# Minibinder design against a Bacillales NUDIX hydrolase

Target, a NUDIX hydrolase from Bacillales: MEPKWLDWAKQLQSIAQAGLTYSKDVYDLERFEIIRNISVDILAHYTSMDRPVIKDLFAGETGYATPKVDIRAVVFKDDKILMVRENTDGNWALPGGWADIGHTPSEVAVKEVKEESGFNVNPIKVLAVTDKKCHPHPPSAFHVYKIFIQCEIIGGVPAKGIETSEVKFFAENELPTLSTARNTKSQIEMAFKYLKNPHEAVYFD

Starting minibinder: MSERRKRLIREIQKLQRMLYELKDGDEEEDVVHRLLADLYLDKIKRAKSDEDAEKAAKLLEKALRKKIAKLKRKRREEQ

Predicted structure:
């Protein structure tokens, strides 16, 4: 469960972003800039992250604030699941990343598998749509929806990406330490359920 | 992506790994700090120019080193 200070900071940032995007009055714009600065100050105070980093992170955000969308690719070979070892925490995650403007979720999944693991894949189906806060992920500065997309290998050779150090397939009973910001154990177990029961309905929160 | 930007990203990732290993990542504030760093690294990857990426990387590096030093001091005080 997220702490209230994080929830308040996210709400203030969202309101300020909309105000800065849609207001025409110079004094209202000034008020919304103050609100954004307060949200930055809350984050800086509690996390000890430097204000310039936080402010620059949100400076280009425009329009109505919506949850960010994370795409995770589920790829099986010989009943084992493809995972990549992330450089930042040394733990294992499904290939994936943020949904890009201008790309469909399946295009993002294919791109991330190629970039992080070297494999070429075809997207097959959506397995799940989850809200990150409904699962035991660490707290996040963004509200995040996650889409899990099953893909099948059509070519390529294993190759690490710039953000990954290893590419490996794991059996369900031999799962490594997971990067829980990316995927939880129950989400990986759910993926194996779809391997065994391909017609199981899409999970969603 | 240029080799210059790839090197900047790898250097940041080394600091992120150090921060993660200092843990203990169970404190909510430290977790959110690490996740903010991750989000900002994505901004570095998508920067319009290598010059913009380098400016952002220097800001993030400074912030990461400051947090690492803070956690090392806290660790010594608890011993």
């Amino acid at each position: 469960m997220e702490p209230k200070w994080l929830d308040w900071a996210k709400q203030l940032q969202s309101i300020a972003q909309a105000g800065l995007t849609y207001s025409k009055d110079v004094y209202d714009l000034e008020r919304f800039e103050i609100i954004r600065n307060i949200s930055v100050d809350i984050l800086a105070h509690y996390t000890s992250m430097d204000r310039p980093v936080i402010k620059d992170l949100f400076a280009g955000e425009t329009g109505y604030a919506t949850p960010k969308v994370d795409i995770r690719a589920v790829v099986f070979k010989d009943d084992k699941i493809l995972m990549v070892r992330e450089n930042t925490d040394g733990n294992w995650a499904l290939p994936g990343g943020w949904a890009d403007i201008g790309h469909t979720p399946s295009e993002v999944a294919v791109k991330e598998v190629k970039e992080e693991s070297g494999f070429n894949v075809n997207p097959i189906k959506v397995l799940a749509v989850t809200d990150k806060k409904c699962h035991p992920h660490p707290p996040s500065a963004f509200h995040v929806y996650k889409i899990f997309i099953q893909c099948e290998i059509i070519g390529g050779v294993p190759a690490k990406g710039i953000e990954t150090s290893e590419v490996k397939f794991f059996a369900e009973n031999e799962l490594p330490t997971l990067s829980t910001a990316r995927n939880t154990k129950s989400q990986i177990e759910m993926a194996f359920k779809y391997l065994k029961n391909p017609h199981e309905a899409v999970y969603f929160d | 992506m240029s080799e210059r930007r790839k090197r900047l990203i790898r250097e940041i990732q080394k600091l992120q790994r150090m921060l993660y290993e200092l843990k203990d990542g169970d404190e909510e504030e430290d977790v959110v700090h690490r996740l903010l760093a991750d989000l900002y690294l994505d901004k570095i990857k998508r920067a319009k120019s290598d010059e913009d990426a380098e400016k952002a990387a220097k800001l993030l590096e400074k912030a990461l080193r400051k947090k690492i030093a803070k956690l090392k001091r806290k660790r010594r005080e608890e011993q």

Every structure and binding outcome here is a prediction from a computed model, not a measurement.

## Polar contacts across the binder's helices

The first variant carried Lys67Ala, in the binder's helix 3, where the lysine had hydrogen-bonded to the backbone of target Thr47. It was predicted to bind about as well as the starting design, which remained the incumbent. Alanine kept no lasting contact with the target, while binder Leu36 picked up target Ile54. The lysine's hydrogen bond was apparently dispensable, perhaps because water can replace a flexible surface side chain at little cost.

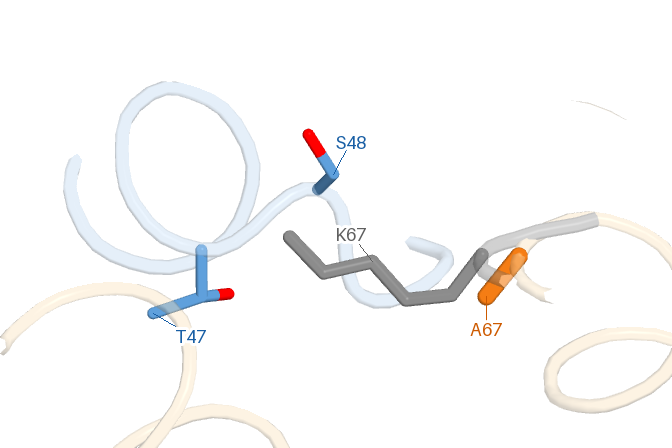
Lys67Ala beside target Thr47 and Ser48, with the old side chain in gray, the new one in orange and target residues in blue. In every panel, a dashed line is a polar contact in that particular model; the discussion ignores those that don't recur across predictions.

Tyr20His/Glu29Lys changed one residue in each of the first two helices. Tyr20 had rested on target Asp89 and hydrogen-bonded to Asn91, and Glu29 had lain against target Tyr46. The pair's predicted effect was to weaken binding, and it was dropped. Both new side chains kept the packing, but histidine lacked the bond to Asn91. Its shorter reach was a plausible cause, although the charge reversal at position 29 could also have contributed.

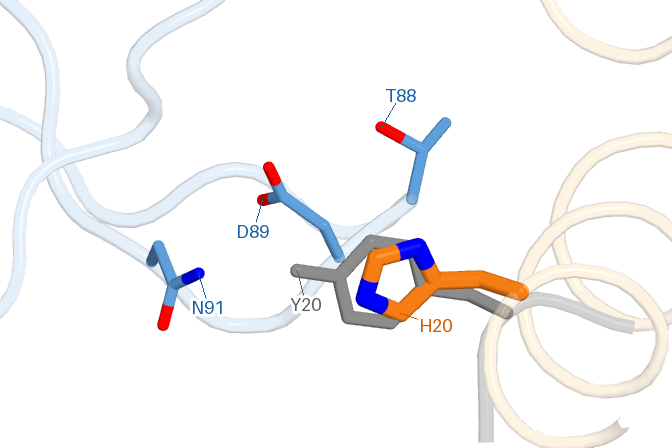
Tyr20His near target Thr88, Asp89 and Asn91.

Arg17Glu/Arg46Gln removed two arginines. In helix 1, Arg17 had hydrogen-bonded to the backbone of target Asn87, shared a backbone-to-backbone bond with Thr88 and packed against Thr88 and Asp89, despite lying near the like-charged Arg85. In helix 2, Arg46 had formed a salt bridge with target Asp100. With the incumbent as the baseline, these changes lowered predicted affinity sharply.

Glu17 only grazed Asn87, and Gln46 had no stable partner. Binder Asp42 gained a hydrogen bond to target Trp98, but binder Lys43 lost its bond to the Asp56 backbone. Both arginines may have suited their acidic neighbors on the target, though the loss could not be divided between them.

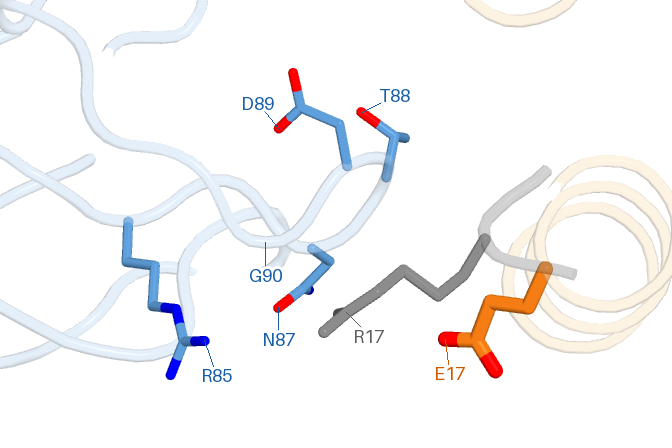
Arg17Glu beside target Arg85 and the loop from Asn87 to Gly90.

## The surfaces at target Pro138 and Thr88

Val31Met lengthened a helix 2 side chain that had sat against target Pro138. With it in place, modeled binding was weaker than for the incumbent. Methionine reached target Pro3, Trp5 and Pro139 instead, and binder Leu35 gained Ala141. However, binder Val32 lost target Trp5 and Leu6, and Leu36 lost Ala141. The longer side chain seemed to win its contacts at its neighbors' expense, so valine stayed.

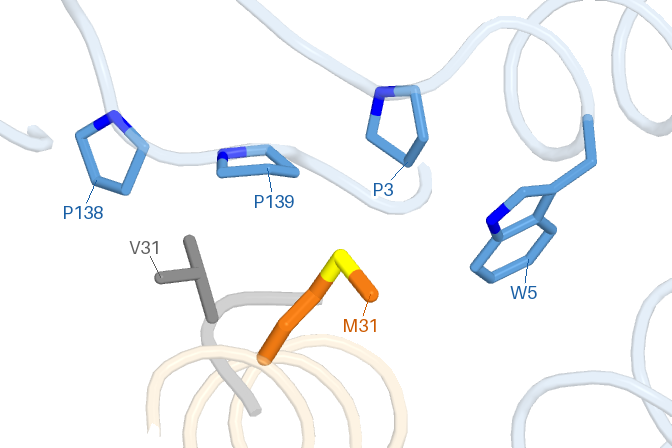
Val31Met among target Pro3, Trp5, Pro138 and Pro139.

The binder was next altered by Gln16Lys, at a helix 1 position that had packed against target Thr88. Its predicted grip loosened greatly. Lysine kept the packing and even added a hydrogen bond to Thr88. Elsewhere, binder Lys67 lost its bond to the Thr47 backbone, and binder Arg17 was no longer close to target Arg85. These contacts did not explain so large a loss, though an extra positive charge beside Arg17 may have been unwelcome.

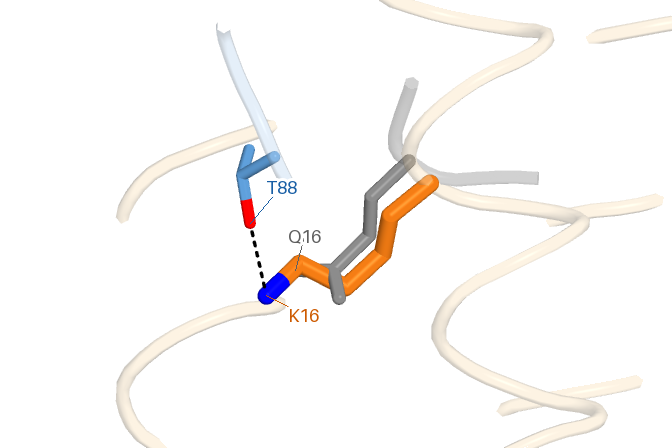
Gln16Lys next to target Thr88.

Gln16Leu/Leu60Ala put a hydrophobic residue at that Thr88 contact and shortened a helix 3 leucine that had just brushed target Val53. Carrying both, the binder was expected to bind worse than the incumbent. Leu16 still met Thr88, Ala60 held no contact, and the binder shifted on the target. Binder Arg34 came against target Ala181 and near the like-charged Arg182. Arg17 lost its bond to the Asn87 backbone, and binder Glu28 and Glu29 left target Pro3 and Tyr46. The shift probably accounted for the decline, but either change could have caused it, and neither was kept.

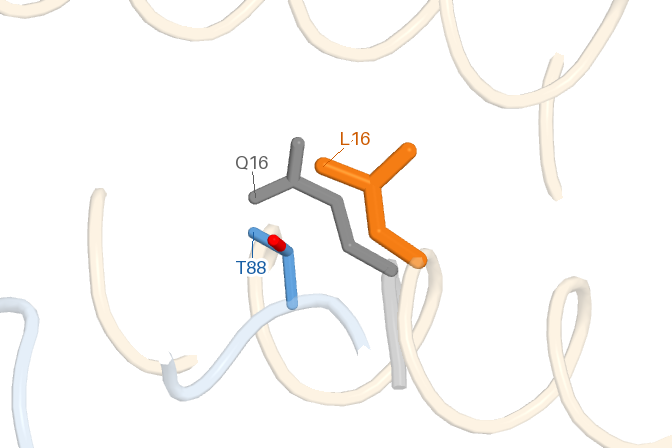
Gln16Leu next to target Thr88.

## The target's Thr47–Met49 stretch and the binder's helix 1

His33Phe/Leu36Ile changed two residues a turn apart in helix 2. Both had packed against target Thr47 and Met49; His33 had also hydrogen-bonded to the Thr47 backbone, and Leu36 had touched Ala141. This variant was predicted to bind the target better and became the incumbent.

Phe33 gave up the hydrogen bond but spread across Thr47, Ser48 and Met49. Ile36 concentrated on Met49, and binder Leu59 gained target Pro52. A broad nonpolar ring may have suited the methionine and its surroundings better than polar histidine did, but the gain belonged to the pair.

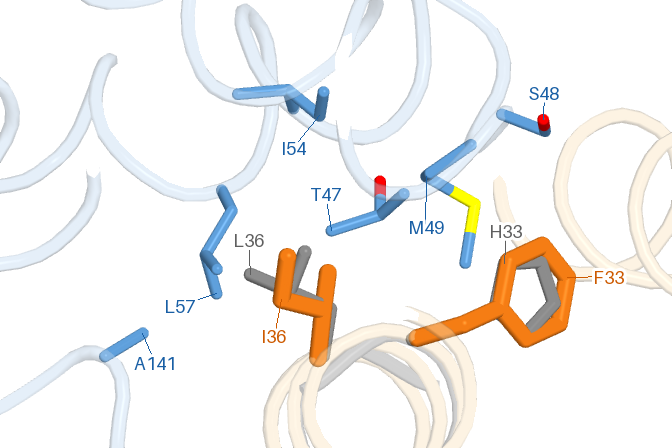
His33Phe/Leu36Ile with target Thr47, Ser48, Met49, Ile54, Leu57 and Ala141.

Met1Ile replaced the binder's first residue, which had no persistent target contact. Its computed effect was to leave binding essentially as it was, and it was not adopted. Isoleucine did reach target Ile162, but a contact from a presumably mobile chain end seemed to be worth little.

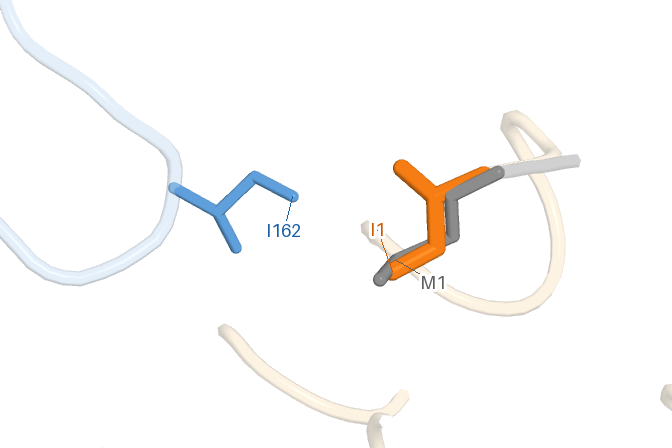
Met1Ile near target Ile162.

Tyr20Asn changed only the tyrosine that had contacted target Asp89 and Asn91. Relative to the incumbent, it lowered predicted affinity. Asparagine still touched Asp89 but made no bond to Asn91, and binder Arg17 lost its own packing on Asp89. Histidine had missed Asn91 as well, suggesting that this position needed tyrosine's length to present a hydrogen-bonding group that far out.

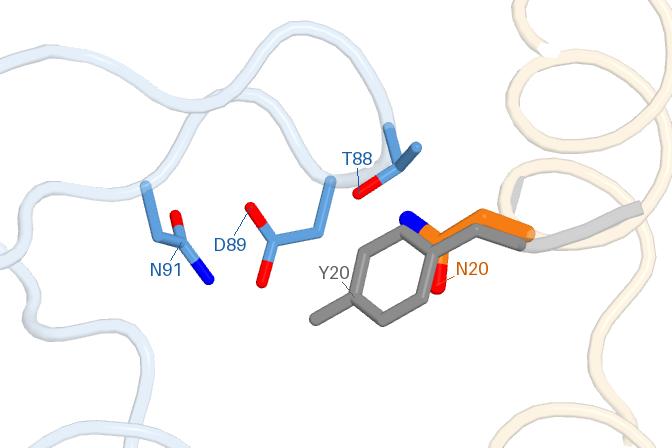
Tyr20Asn near target Thr88, Asp89 and Asn91.

Phe33Val/Lys67Glu replaced the ring covering target Thr47 through Met49 and the lysine bonded to the Thr47 backbone. With these in place, predicted binding was far weaker than for the incumbent. Val33 reached only Thr47, and Glu67 scarcely met Ser48. Since Lys67Ala had been tolerated, the lost hydrogen bond was unlikely to be the main cause. Uncovering Met49 was a better candidate, but a negative charge at position 67 could have carried a penalty of its own, with target Asp50 lying against the same helix.

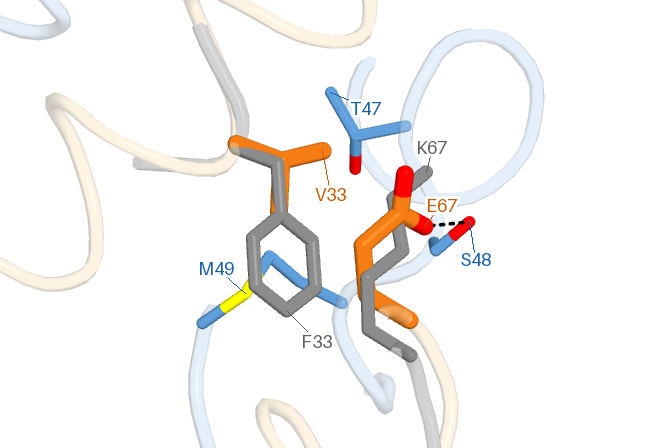
Phe33Val/Lys67Glu beside target Thr47, Ser48 and Met49.

## The middle of helix 2

Gln16Ala/Leu39Glu altered the helix 1 contact with target Thr88 and a helix 2 leucine nestled among target Leu57, Trp98 and Phe142. The modeled grip stayed about the same, so the incumbent stood. Ala16 still touched Thr88, and Glu39 kept Trp98 and Phe142 while losing Leu57. Binder Gln13 gained a hydrogen bond to the target Ile162 backbone, binder Glu28 packed and hydrogen-bonded with Trp5, and Lys67 lost its Thr47 bond.

A charge in such hydrophobic surroundings would normally be costly. The new contacts, or alanine's preference for helices, may have offset it, so the result did not establish that glutamate was harmless alone.

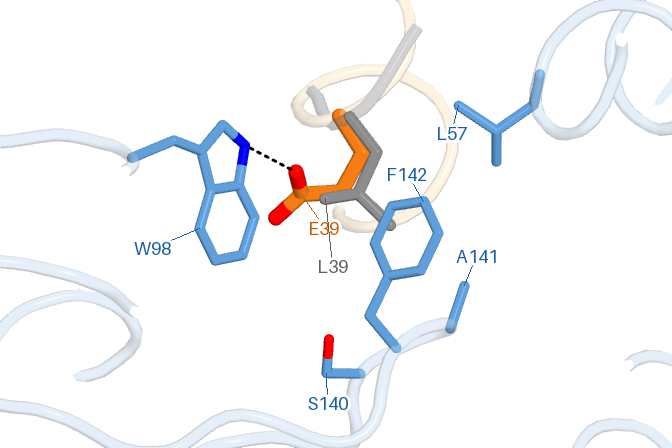
Leu39Glu among target Leu57, Trp98, Ser140, Ala141 and Phe142.

Arg34Phe replaced an arginine that had made no consistent contact with the target. Carrying it, the binder was predicted to bind better than the incumbent and took its place. The ring settled against target Thr88, and binder Gln13 gained a hydrogen bond to the Ile162 backbone. As a single change, it could take the credit. It probably gave helix 2 a nonpolar foothold on the loop already held by helix 1, and removing a positive charge from the vicinity of target Arg182 may have helped too.

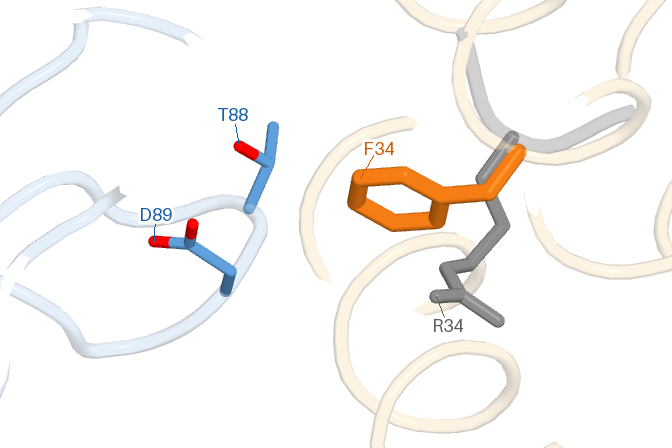
Arg34Phe beside target Thr88 and Asp89.

Asp38Gln/Leu41Tyr changed an aspartate that had formed a salt bridge with target Arg182 and a leucine in marginal contact with Thr88. This variant bound worse in the prediction and was set aside. Gln38 hydrogen-bonded to Thr88 instead, and Tyr41 packed and hydrogen-bonded with target Glu163. Farther along, binder Glu29 gained target Thr47 and Ser48, and Ile36 gained Thr47, but Val32 lost Leu6, and both Phe33 and Lys67 lost their Thr47 contacts. The new hydrogen bonds may not have repaid the salt bridge, or the bulkier tyrosine may have unsettled the helix.

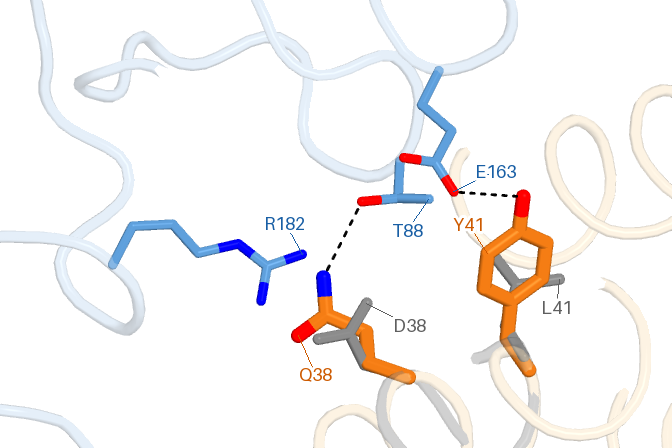
Asp38Gln/Leu41Tyr with target Thr88, Glu163 and Arg182.

## The surfaces at target Trp5, Asp56 and Met49

Val32Met/Ala47Tyr enlarged two binder residues. Val32 had packed against target Trp5, Leu6, Thr47 and Pro139, while Ala47, in the loop after helix 2, had no regular partner. Together they strengthened predicted binding, and the variant became the incumbent.

Met32 kept all of valine's partners, and Tyr47 added a hydrogen bond to target Asp56. Binder Glu29 moved from target Tyr46 to Thr47 and Ser48, hydrogen-bonding to the serine, while Glu28 left Pro3 and Phe33 left Thr47. Flexible methionine may have filled the hydrophobic patch more fully, and tyrosine extended the interface, but neither was tested alone.

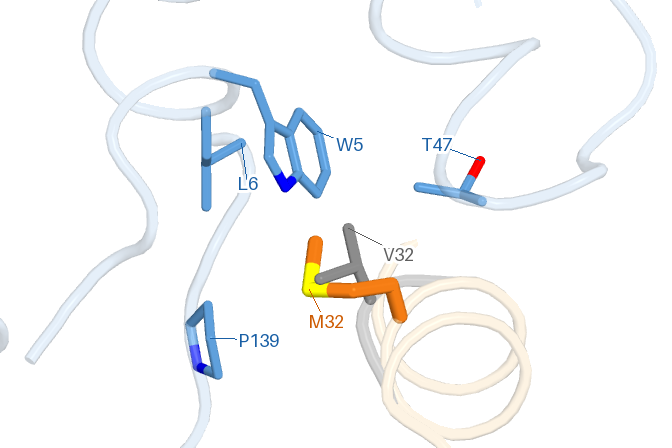
Val32Met among target Trp5, Leu6, Thr47 and Pro139.

Phe33Lys/Ala63Leu replaced the ring lying on target Ser48 and Met49 and a helix 3 alanine that had touched target Asp50. Against the incumbent, the pair cut predicted affinity steeply and was discarded. Lys33 hydrogen-bonded to the Ser48 backbone but no longer covered Met49, and Leu63 stayed against Asp50. Binder Lys66 lost its salt bridge to Asp50, Leu39 lost target Trp98, and Leu59 slid from Pro52 to Val53. As with valine at position 33, the loss of Met49 packing was a likely factor, although leucine may also have crowded helix 3 against the target.

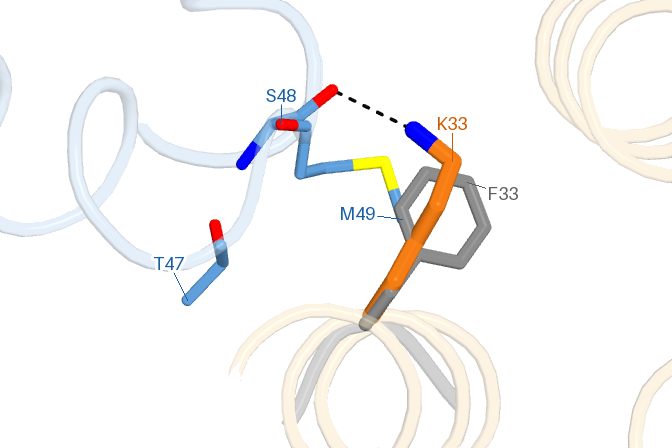
Phe33Lys beside target Thr47, Ser48 and Met49.

## The complex as a whole

The best design combined Val32Met/His33Phe/Arg34Phe/Leu36Ile/Ala47Tyr. It was predicted to bind far better than the starting design, with a confidently modeled interface.

Final sequence: MSERRKRLIREIQKLQRMLYELKDGDEEEDVMFFLIADLYLDKIKRYKSDEDAEKAAKLLEKALRKKIAKLKRKRREEQ

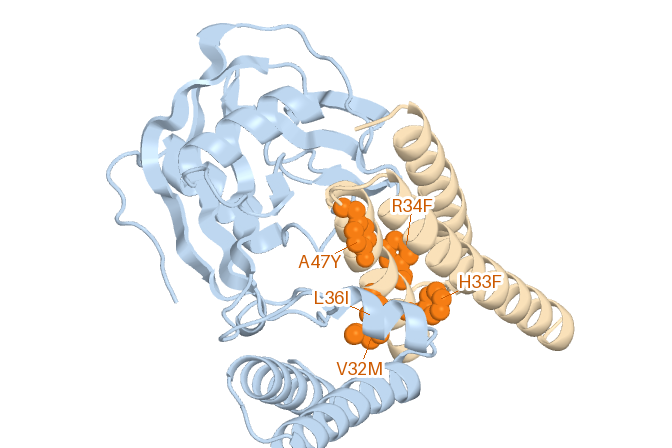
The final complex, with the target in pale blue, the binder in pale orange and the side chains that differ from the start as orange spheres.

## What this target wants from a binder

The predictions favored a largely nonpolar face on helix 2. Binder Met32 covered target Trp5, Leu6, Thr47 and Pro139, Phe33 and Ile36 shared Met49, and Phe34 lay on Thr88 and Asp89. Leu39 sat among target Leu57, Trp98, Ala141 and Phe142, though its tolerance of glutamate in one paired change left its requirements uncertain. The evidence was most direct for an aromatic ring at position 34.

Around that face, the models favored polar side chains that reached specific partners: binder Tyr20 to target Asn91, Arg17 to the Asn87–Asp89 loop, Asp38 to Arg182, Arg46 to Asp100 and Tyr47 to Asp56. Only Tyr20 among these was tested alone. Binder Tyr40 and Lys43 near target Asp56, Lys45 at Glu163 and Lys66 at Asp50 also held the modeled interface but were never varied.

The predictions argued against lysine at binder position 16, a shorter residue at 20 and methionine at 31. From paired changes, they also cautioned against a small or charged residue at 33 and against giving up the charges at 17, 38 and 46. Isoleucine at 1 and alanine at 67 made little difference. A new contact alone was a poor guide, since several variants gained one and were still predicted to bind worse.